Fitting an antibody Fv to a bacterial ribonuclease P protein

The starting design is an antibody Fv modelled against the ribonuclease P protein component of a Bacteroidales bacterium. It sits over the target's last helix, the tail that follows it and a neighboring strand.

Target sequence: MYKFPKSERLCSKIEIAKLFSSKDGFLNYPLSVKFHVNESQSPKVKLVIVSPKKYQRLSISRNRIKRLIREAYRLNSQEIKDFSSGNKINIYFAFSFVSQQMVEFDKINIVVSKSLTRIINELKQRIENNNQIDK

Starting design: VH: QVQLLQSGAELVRPGASVTLSCKASGYNFEKGPIHWVKQTPVRGLDWIGAFNIKRNTQASNQKVKGRAILTADKSSSTAYMELRSLTSEDSAVYYCTRLHNFFFEGVWGTGTTVTVSS VL: DVLMTQTPLSLPVSLGGQASISCRSSQSLLDSNGNNLLEWYLQKPGQSPKLLIYKADNLDSGVPDRFSGSGSGTDFTLKISRVETEDLGVYYCFQSHESTRTFGGGTKLEIK

A model of the two together, with the target as the first chain:
């Protein structure tokens, strides 16, 4: 139940490269967020978590922050999964931790929740714009 | 697999009307507009119009305004173009398409040949 | 309407050679987000048109990287390095910046 399933992990080198070259993203300090979508009959939500050595030099610290982000995602992921399913789109995204200071779970949880909500709201707006035929 | 399947060839007389169909499969038909494109050897591709299925509204090229009526039937996932008051200049291949966007890959129909002949 | 002018109308090329196709619009195709609403299509003989490039310089899925797009505003270029037989056909630029969409007149790519 507390596992981050492999089916929700973004593992393809090609897809990860597409994601980080994407112009779709934002900063919700201490997270840098990138996202990418495409059409699917079997939609999936997949996440990659990055903790660069530039910001956290100890491997213990990087592993801790990745665990905190995974747990926050698990607790807050239902709405974006429902959105993906209801719209038949894959949603791929990355959380990159870009702080030299460690943060506690409560802060991570708020930032992850707000970041997921922001992705959903941006996608909703683009769905409305896509249906317009007048410019 | 996402597909747009178009109706068969039409042979019509000047002054008549023709209705072309475009059946969508493999995606949620309401999630994007259907566009119609005319092709002739001389002019190449020429955009005719689009139909917003969710809002039930159309936009059209000024050249066919009033002659091209775009509709859709949600229950059959089929888009329609009625082209009225045909002339020989309407002889063409007509495509329906779901254009590429942020969410969806583009899909083109197979085309319908309309021949307007006395 | 936005006039889309393609040059050349016919482009003979040797297999393995380079091709360059120009598209000029009568007004800017930049939107308020900084995107150029310009696409490139290829129509091979006997087939429906197929998208190659969107937003001026983004390759569509499955399009080989020997295709590239460039330009901004009113001037756009499609380039093909090392032309192959599967690249032959008619290339169209397309704008969706205005409500009335328009295509360029087309460029026929053919073997010398």

Numbering runs sequentially along each chain, not by an antibody scheme. Binder residues are marked VH or VL, and all others belong to the target.

In CDR-H3, VH Phe102 and VH Phe103 lie against target Val37, Leu123 and Arg126, while VH Arg98 forms a salt bridge with Glu39. VH Pro33, VH Ala50, VH Asn52 and VH Ala59 gather around Ile133 in the target's tail, and CDR-L3 makes hydrogen bonds to that tail.

All structures and changes in binding described here come from calculation, and none has been measured. Each round modifies the template, meaning the best design so far, and is compared with it.

Round 1. What does VH Tyr27Leu do in CDR-H1?

Prediction: The calculation disfavors it. Both side chains only graze target Glu39 and Gln41, so local contacts do not explain the result. Farther away, VH Asn101 stops packing against Asn130, and VL Ser96 loses its hydrogen bond to Lys135. The template is unchanged.

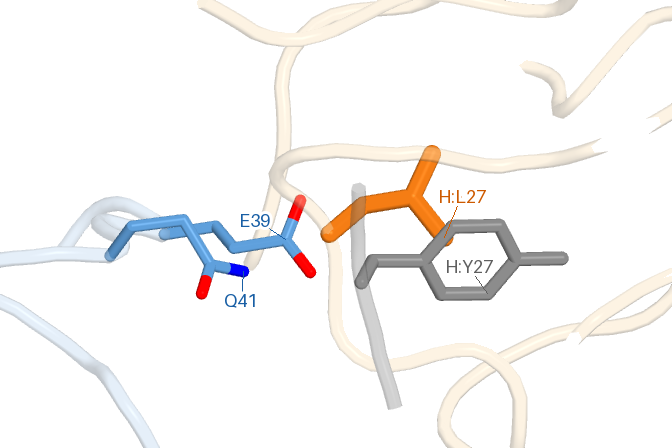
VH Tyr27Leu near target Glu39 and Gln41, with the old side chain gray, the new one orange and target residues blue. Only one of the repeated predictions is pictured each time, with dashes for its possible hydrogen bonds; some don't hold up in repeat predictions, and the text doesn't count them.

Round 2. How does VH Phe51Tyr/Phe102Trp with VL Ser96Tyr/Arg101Asn fare?

Prediction: It is expected to bind more weakly and is dropped. In the template, VH Phe51 brushes target Ile133, VH Phe102 rests against the helix and strand, and both VL residues make hydrogen bonds to the tail. The variant cannot be placed reliably, so its contacts are unknown and no single substitution can be blamed.

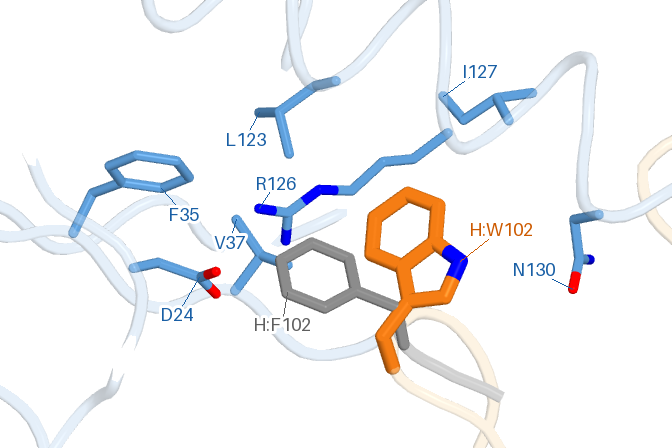
VH Phe102Trp among target residues including Val37, Leu123 and Arg126.

Round 3. What follows from VH Lys31Gln with VL Ser99Asn?

Prediction: The pair is predicted to be deleterious and is not kept. VH Gln31 bonds to target Asn87, as the lysine did, and its backbone reaches Asn130 and Asn131. VL Asn99 trades a hydrogen bond to Lys135 for packing against Asp134 and Lys135. Losses elsewhere may outweigh the gains: VH Gly32 gives up its bond to Asn131, and VH Phe102 leaves Asp24 and Val37.

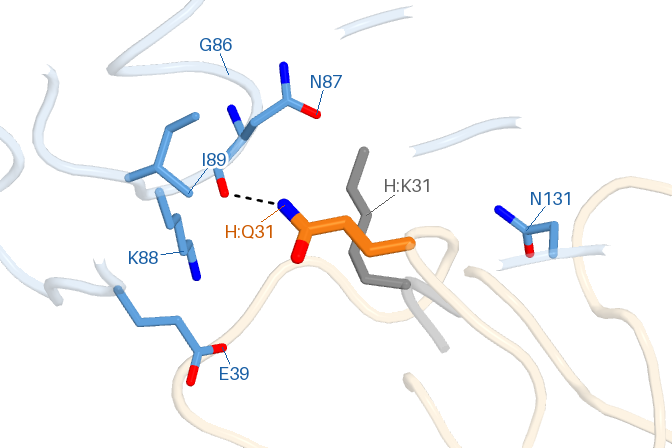
VH Lys31Gln near target Asn87, Ile89 and Asn131.

Round 4. What is the effect of VH Gly32Ser/Arg55Lys?

Prediction: The calculation favors this pair, which becomes the template. VH Ser32 keeps the glycine's backbone hydrogen bond to target Asn131. VH Lys55 forms a salt bridge with Glu128 on the helix, where the arginine had no lasting contact. That charge pairing is a plausible cause, though neither substitution is tested alone.

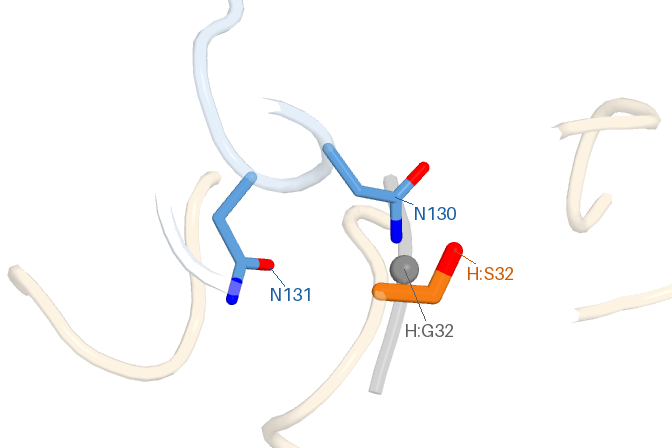
VH Gly32Ser beside target Asn130 and Asn131.

Round 5. How does the design respond to VH Glu30Pro/Asn101Glu?

Prediction: The change is predicted to be about neutral, so the template stays. VH Pro30 gains a backbone hydrogen bond to target Asn131 as VH Ser32 loses one. VH Glu101 still touches Asn130 but no longer bonds to it, and the Glu128 salt bridge passes from VH Lys55 to VH Lys54. Gains and losses appear to cancel.

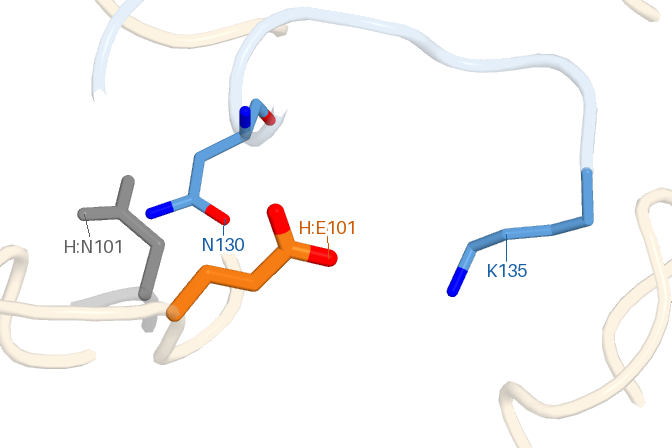
VH Asn101Glu with target Asn130 and Lys135.

Round 6. What happens with VH Ser32Lys/Ala50Arg/Asn101Leu/Phe104Leu?

Prediction: The calculation strongly disfavors the set, and it is discarded. The binder shifts. VH Lys32 pairs with target Asp134 instead of bonding to Asn131, VH Leu101 touches Asn130 and Ile133, and VH Leu104 stays against Glu39. Neither VH Arg50 nor VH Pro33 now packs against Ile133. A long, charged arginine may not fit where alanine did, but the other substitutions could also be responsible.

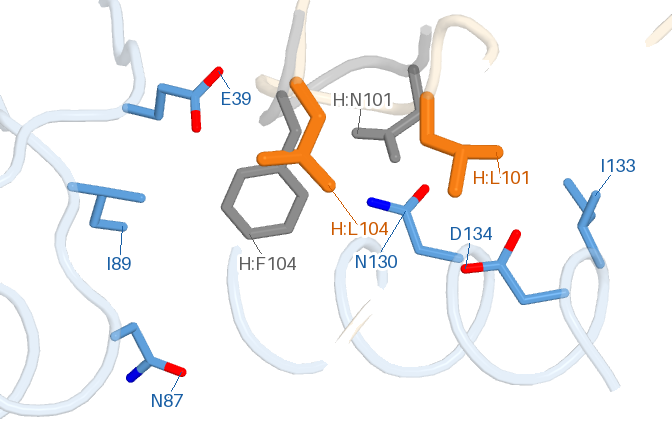
VH Asn101Leu/Phe104Leu near target Glu39, Ile89, Asn130 and Ile133.

Round 7. What does VH Phe103Ile do in CDR-H3?

Prediction: This variant is predicted to bind more tightly and becomes the template. The isoleucine retains target Val37, Arg126 and Ile127 but gives up the ring's contacts with Ile89 and Leu123. Meanwhile, VH Lys31 moves from Asn87 to Ile127, and VH Ser32 and VH Pro33 engage Asn130. A smaller hydrophobic side chain may let CDR-H1 settle closer to the helix.

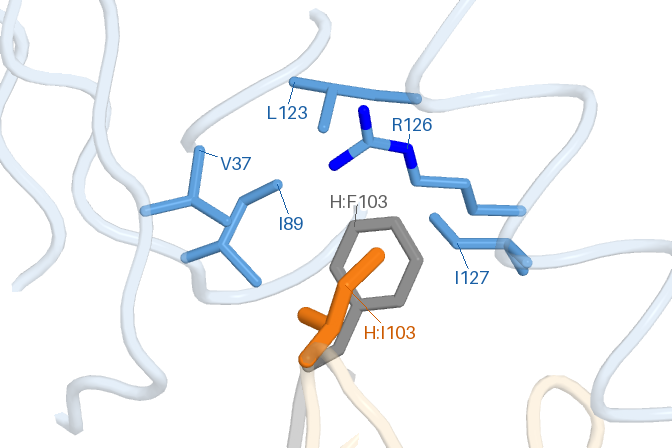
VH Phe103Ile with target Val37, Ile89, Leu123, Arg126 and Ile127.

Round 8. How does VH Ser32Asp with VL Arg101Leu compare?

Prediction: Much weaker binding is predicted, and the template stands. In the template, VH Ser32 makes a hydrogen bond to target Asn130, and VL Arg101 makes one to the backbone of Ile133. A leucine side chain cannot form that bond, and aspartate brings a charge next to the helix. Either could matter, but the variant has no dependable pose to examine.

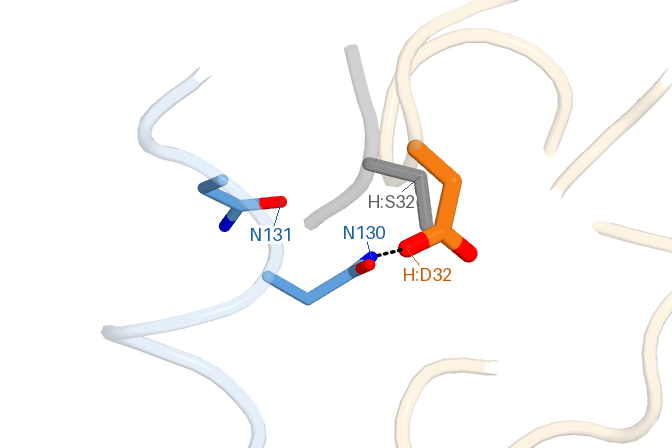
VH Ser32Asp beside target Asn130 and Asn131.

Round 9. What comes of VH Pro33Phe?

Prediction: It is predicted to be strongly deleterious, so the proline stays. VH Pro33 nestles against target Asn130, Asn131 and Ile133, whereas phenylalanine meets Asn131, Gln132 and Ile133. Its neighbors VH Glu30, VH Lys31 and VH Ser32 all lose contacts with the helix. This suggests that proline's compact ring or constrained backbone keeps CDR-H1 in place.

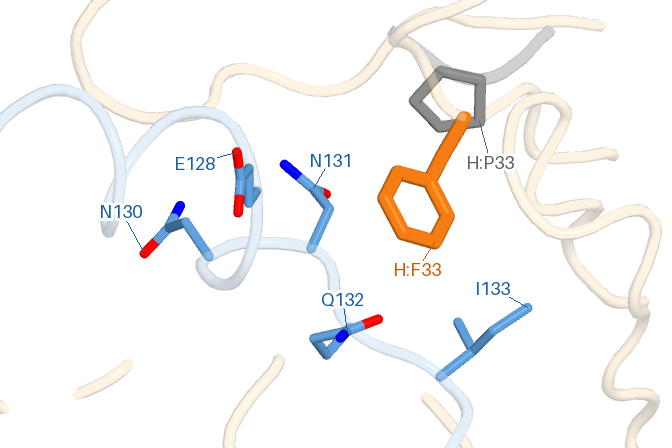
VH Pro33Phe near target Asn130, Asn131, Gln132 and Ile133.

Round 10. What is the effect of VH Lys31Pro?

Prediction: Computed binding is essentially unchanged, and the substitution is not adopted. The lysine's packing against target Ile127 gives way to a backbone hydrogen bond with Asn131. That bond may offset those lost by VH Asn28, VH Glu30 and VH Ser32, though the contacts do not fully explain the balance.

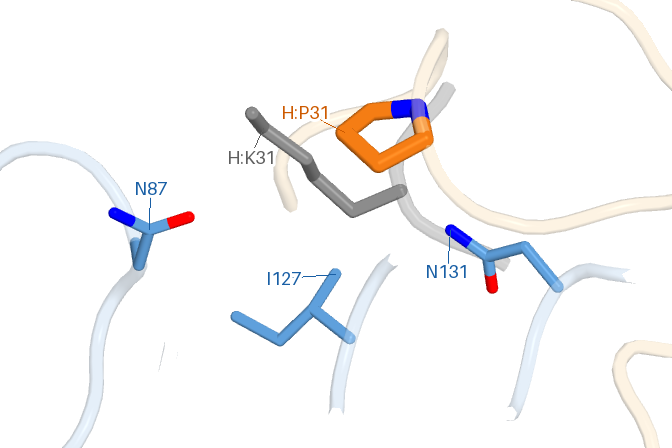
VH Lys31Pro with target Asn87, Ile127 and Asn131.

Round 11. How does VH Gly26His/Lys54Ser with VL Ser99Arg fare?

Prediction: The calculation shows no clear preference, so the template is retained. VH His26 preserves a backbone bond to target Gln41, and VH Ser54 bonds to Asn131, which the lysine only skimmed. VL Arg99 exchanges a hydrogen bond to Lys135 for a salt bridge with Asp134, while VH Pro33 loses touch with Asn130. New polar contacts need not yield a net gain.

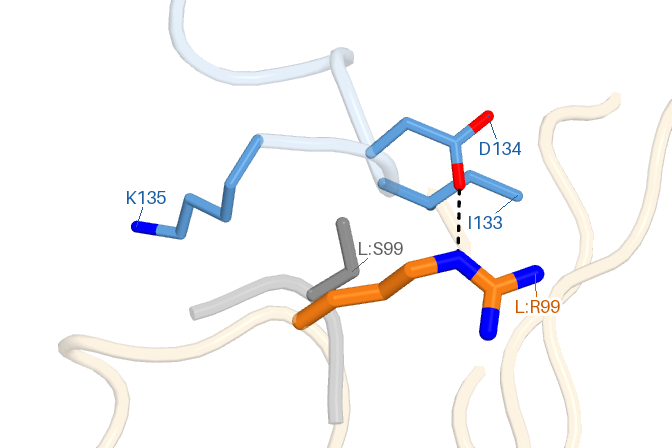
VL Ser99Arg beside target Ile133, Asp134 and Lys135.

Round 12. What follows from VH Asn52Ser/Asn101Ser/Phe102Leu with VL Ser99Thr?

Prediction: The set is predicted to be beneficial and is carried forward. VH Phe102 by now only grazes target Val37, whereas VH Leu102 lies against Arg126 and adds a backbone hydrogen bond to it. VH Ser52 still bonds to Asn131, and VH Ser101 touches Asn130 without the former hydrogen bond. VL Thr99 keeps serine's bond to Lys135 and adds packing against Asp134. The smaller VH side chains may fit the helix more closely, but the credit cannot be divided.

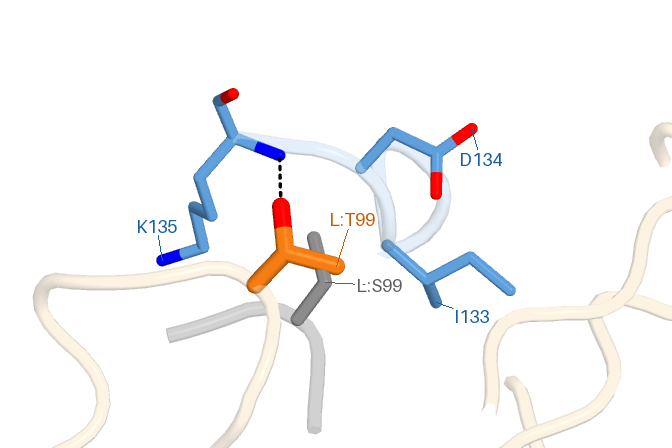
VL Ser99Thr beside target Ile133, Asp134 and Lys135.

Round 13. What does VH Thr57Leu/Ala59Arg do in CDR-H2?

Prediction: The design is predicted to bind more weakly and is set aside. Both original residues lie near target Ile133. Their longer replacements reach Asp134, and VH Arg59 bonds to its backbone while still touching Ile133. However, VL Ser96 loses its bond to Lys135, so the added contacts may come at the expense of the VL hold on the tail.

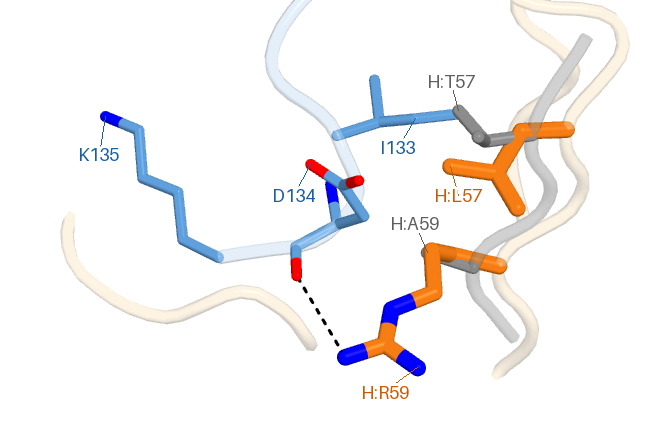
VH Thr57Leu/Ala59Arg with target Ile133, Asp134 and Lys135.

Round 14. How does the design respond to VH Lys31Val/Ile53Pro/Lys54Arg?

Prediction: The calculation favors the combination, making it the template. VH Val31 keeps a backbone bond to target Asn131, adds one to Asn130 and presses against Asn87 and Ile127. VH Arg54 extends beyond the lysine's contact with Asn131 to touch Ile127 and form a salt bridge with Glu128. VH Pro53 hardly meets the target, so any contribution is probably through loop shape. Together, these gains seem to outweigh the packing lost by VH Ala59, VH Ser101 and VH Ile103.

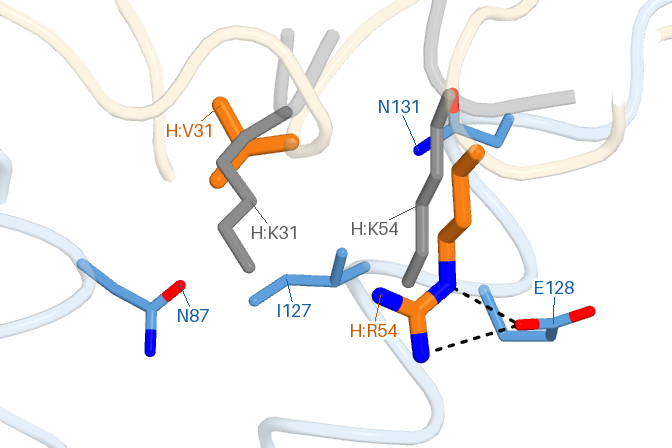
VH Lys31Val/Lys54Arg with target Asn87, Ile127, Glu128 and Asn131.

This template is the best design overall and is predicted to bind far more tightly than the start, with a confidently modelled interface. It carries VH Lys31Val/Gly32Ser/Asn52Ser/Ile53Pro/Lys54Arg/Arg55Lys/Asn101Ser/Phe102Leu/Phe103Ile and VL Ser99Thr.

Final design: VH: QVQLLQSGAELVRPGASVTLSCKASGYNFEVSPIHWVKQTPVRGLDWIGAFSPRKNTQASNQKVKGRAILTADKSSSTAYMELRSLTSEDSAVYYCTRLHSLIFEGVWGTGTTVTVSS VL: DVLMTQTPLSLPVSLGGQASISCRSSQSLLDSNGNNLLEWYLQKPGQSPKLLIYKADNLDSGVPDRFSGSGSGTDFTLKISRVETEDLGVYYCFQSHETTRTFGGGTKLEIK

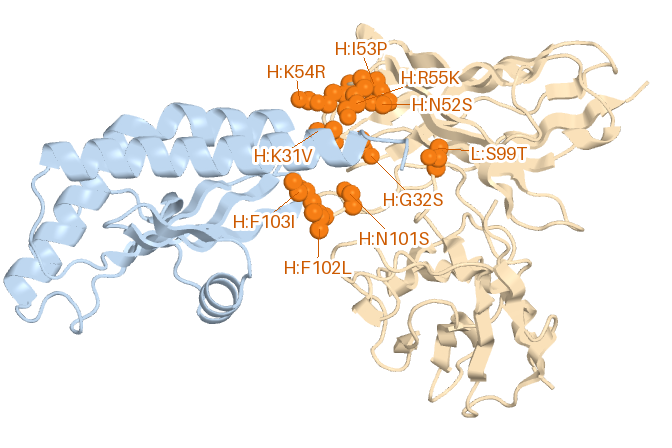
The whole final complex, with the target pale blue, the binder pale orange and side chains that differ from the start as orange spheres.

Along this target's helix, the predictions favor compact side chains flanked by positive charge. VH Val31, VH Pro33 and VH Ser52 surround target Asn131, while VH Arg54 and VH Lys55 pair with Glu128. Near Val37 and Arg126, they favor medium-sized aliphatic residues, most clearly VH Ile103, which is tested alone, and more tentatively VH Leu102. VH Arg98 supplies the opposite charge to Glu39.

At the tail, the favored designs keep small, nonpolar VH Pro33 and VH Ala50 against Ile133, with hydrogen bonds from VL Ser96, a hydroxyl-bearing residue at VL position 99, and VL Arg101. The clearest thing to avoid is a bulky aromatic at VH position 33. The predictions also caution against charge at VH position 32, arginine at VH positions 50 or 59, and replacing VL Arg101, although each is seen only alongside other substitutions.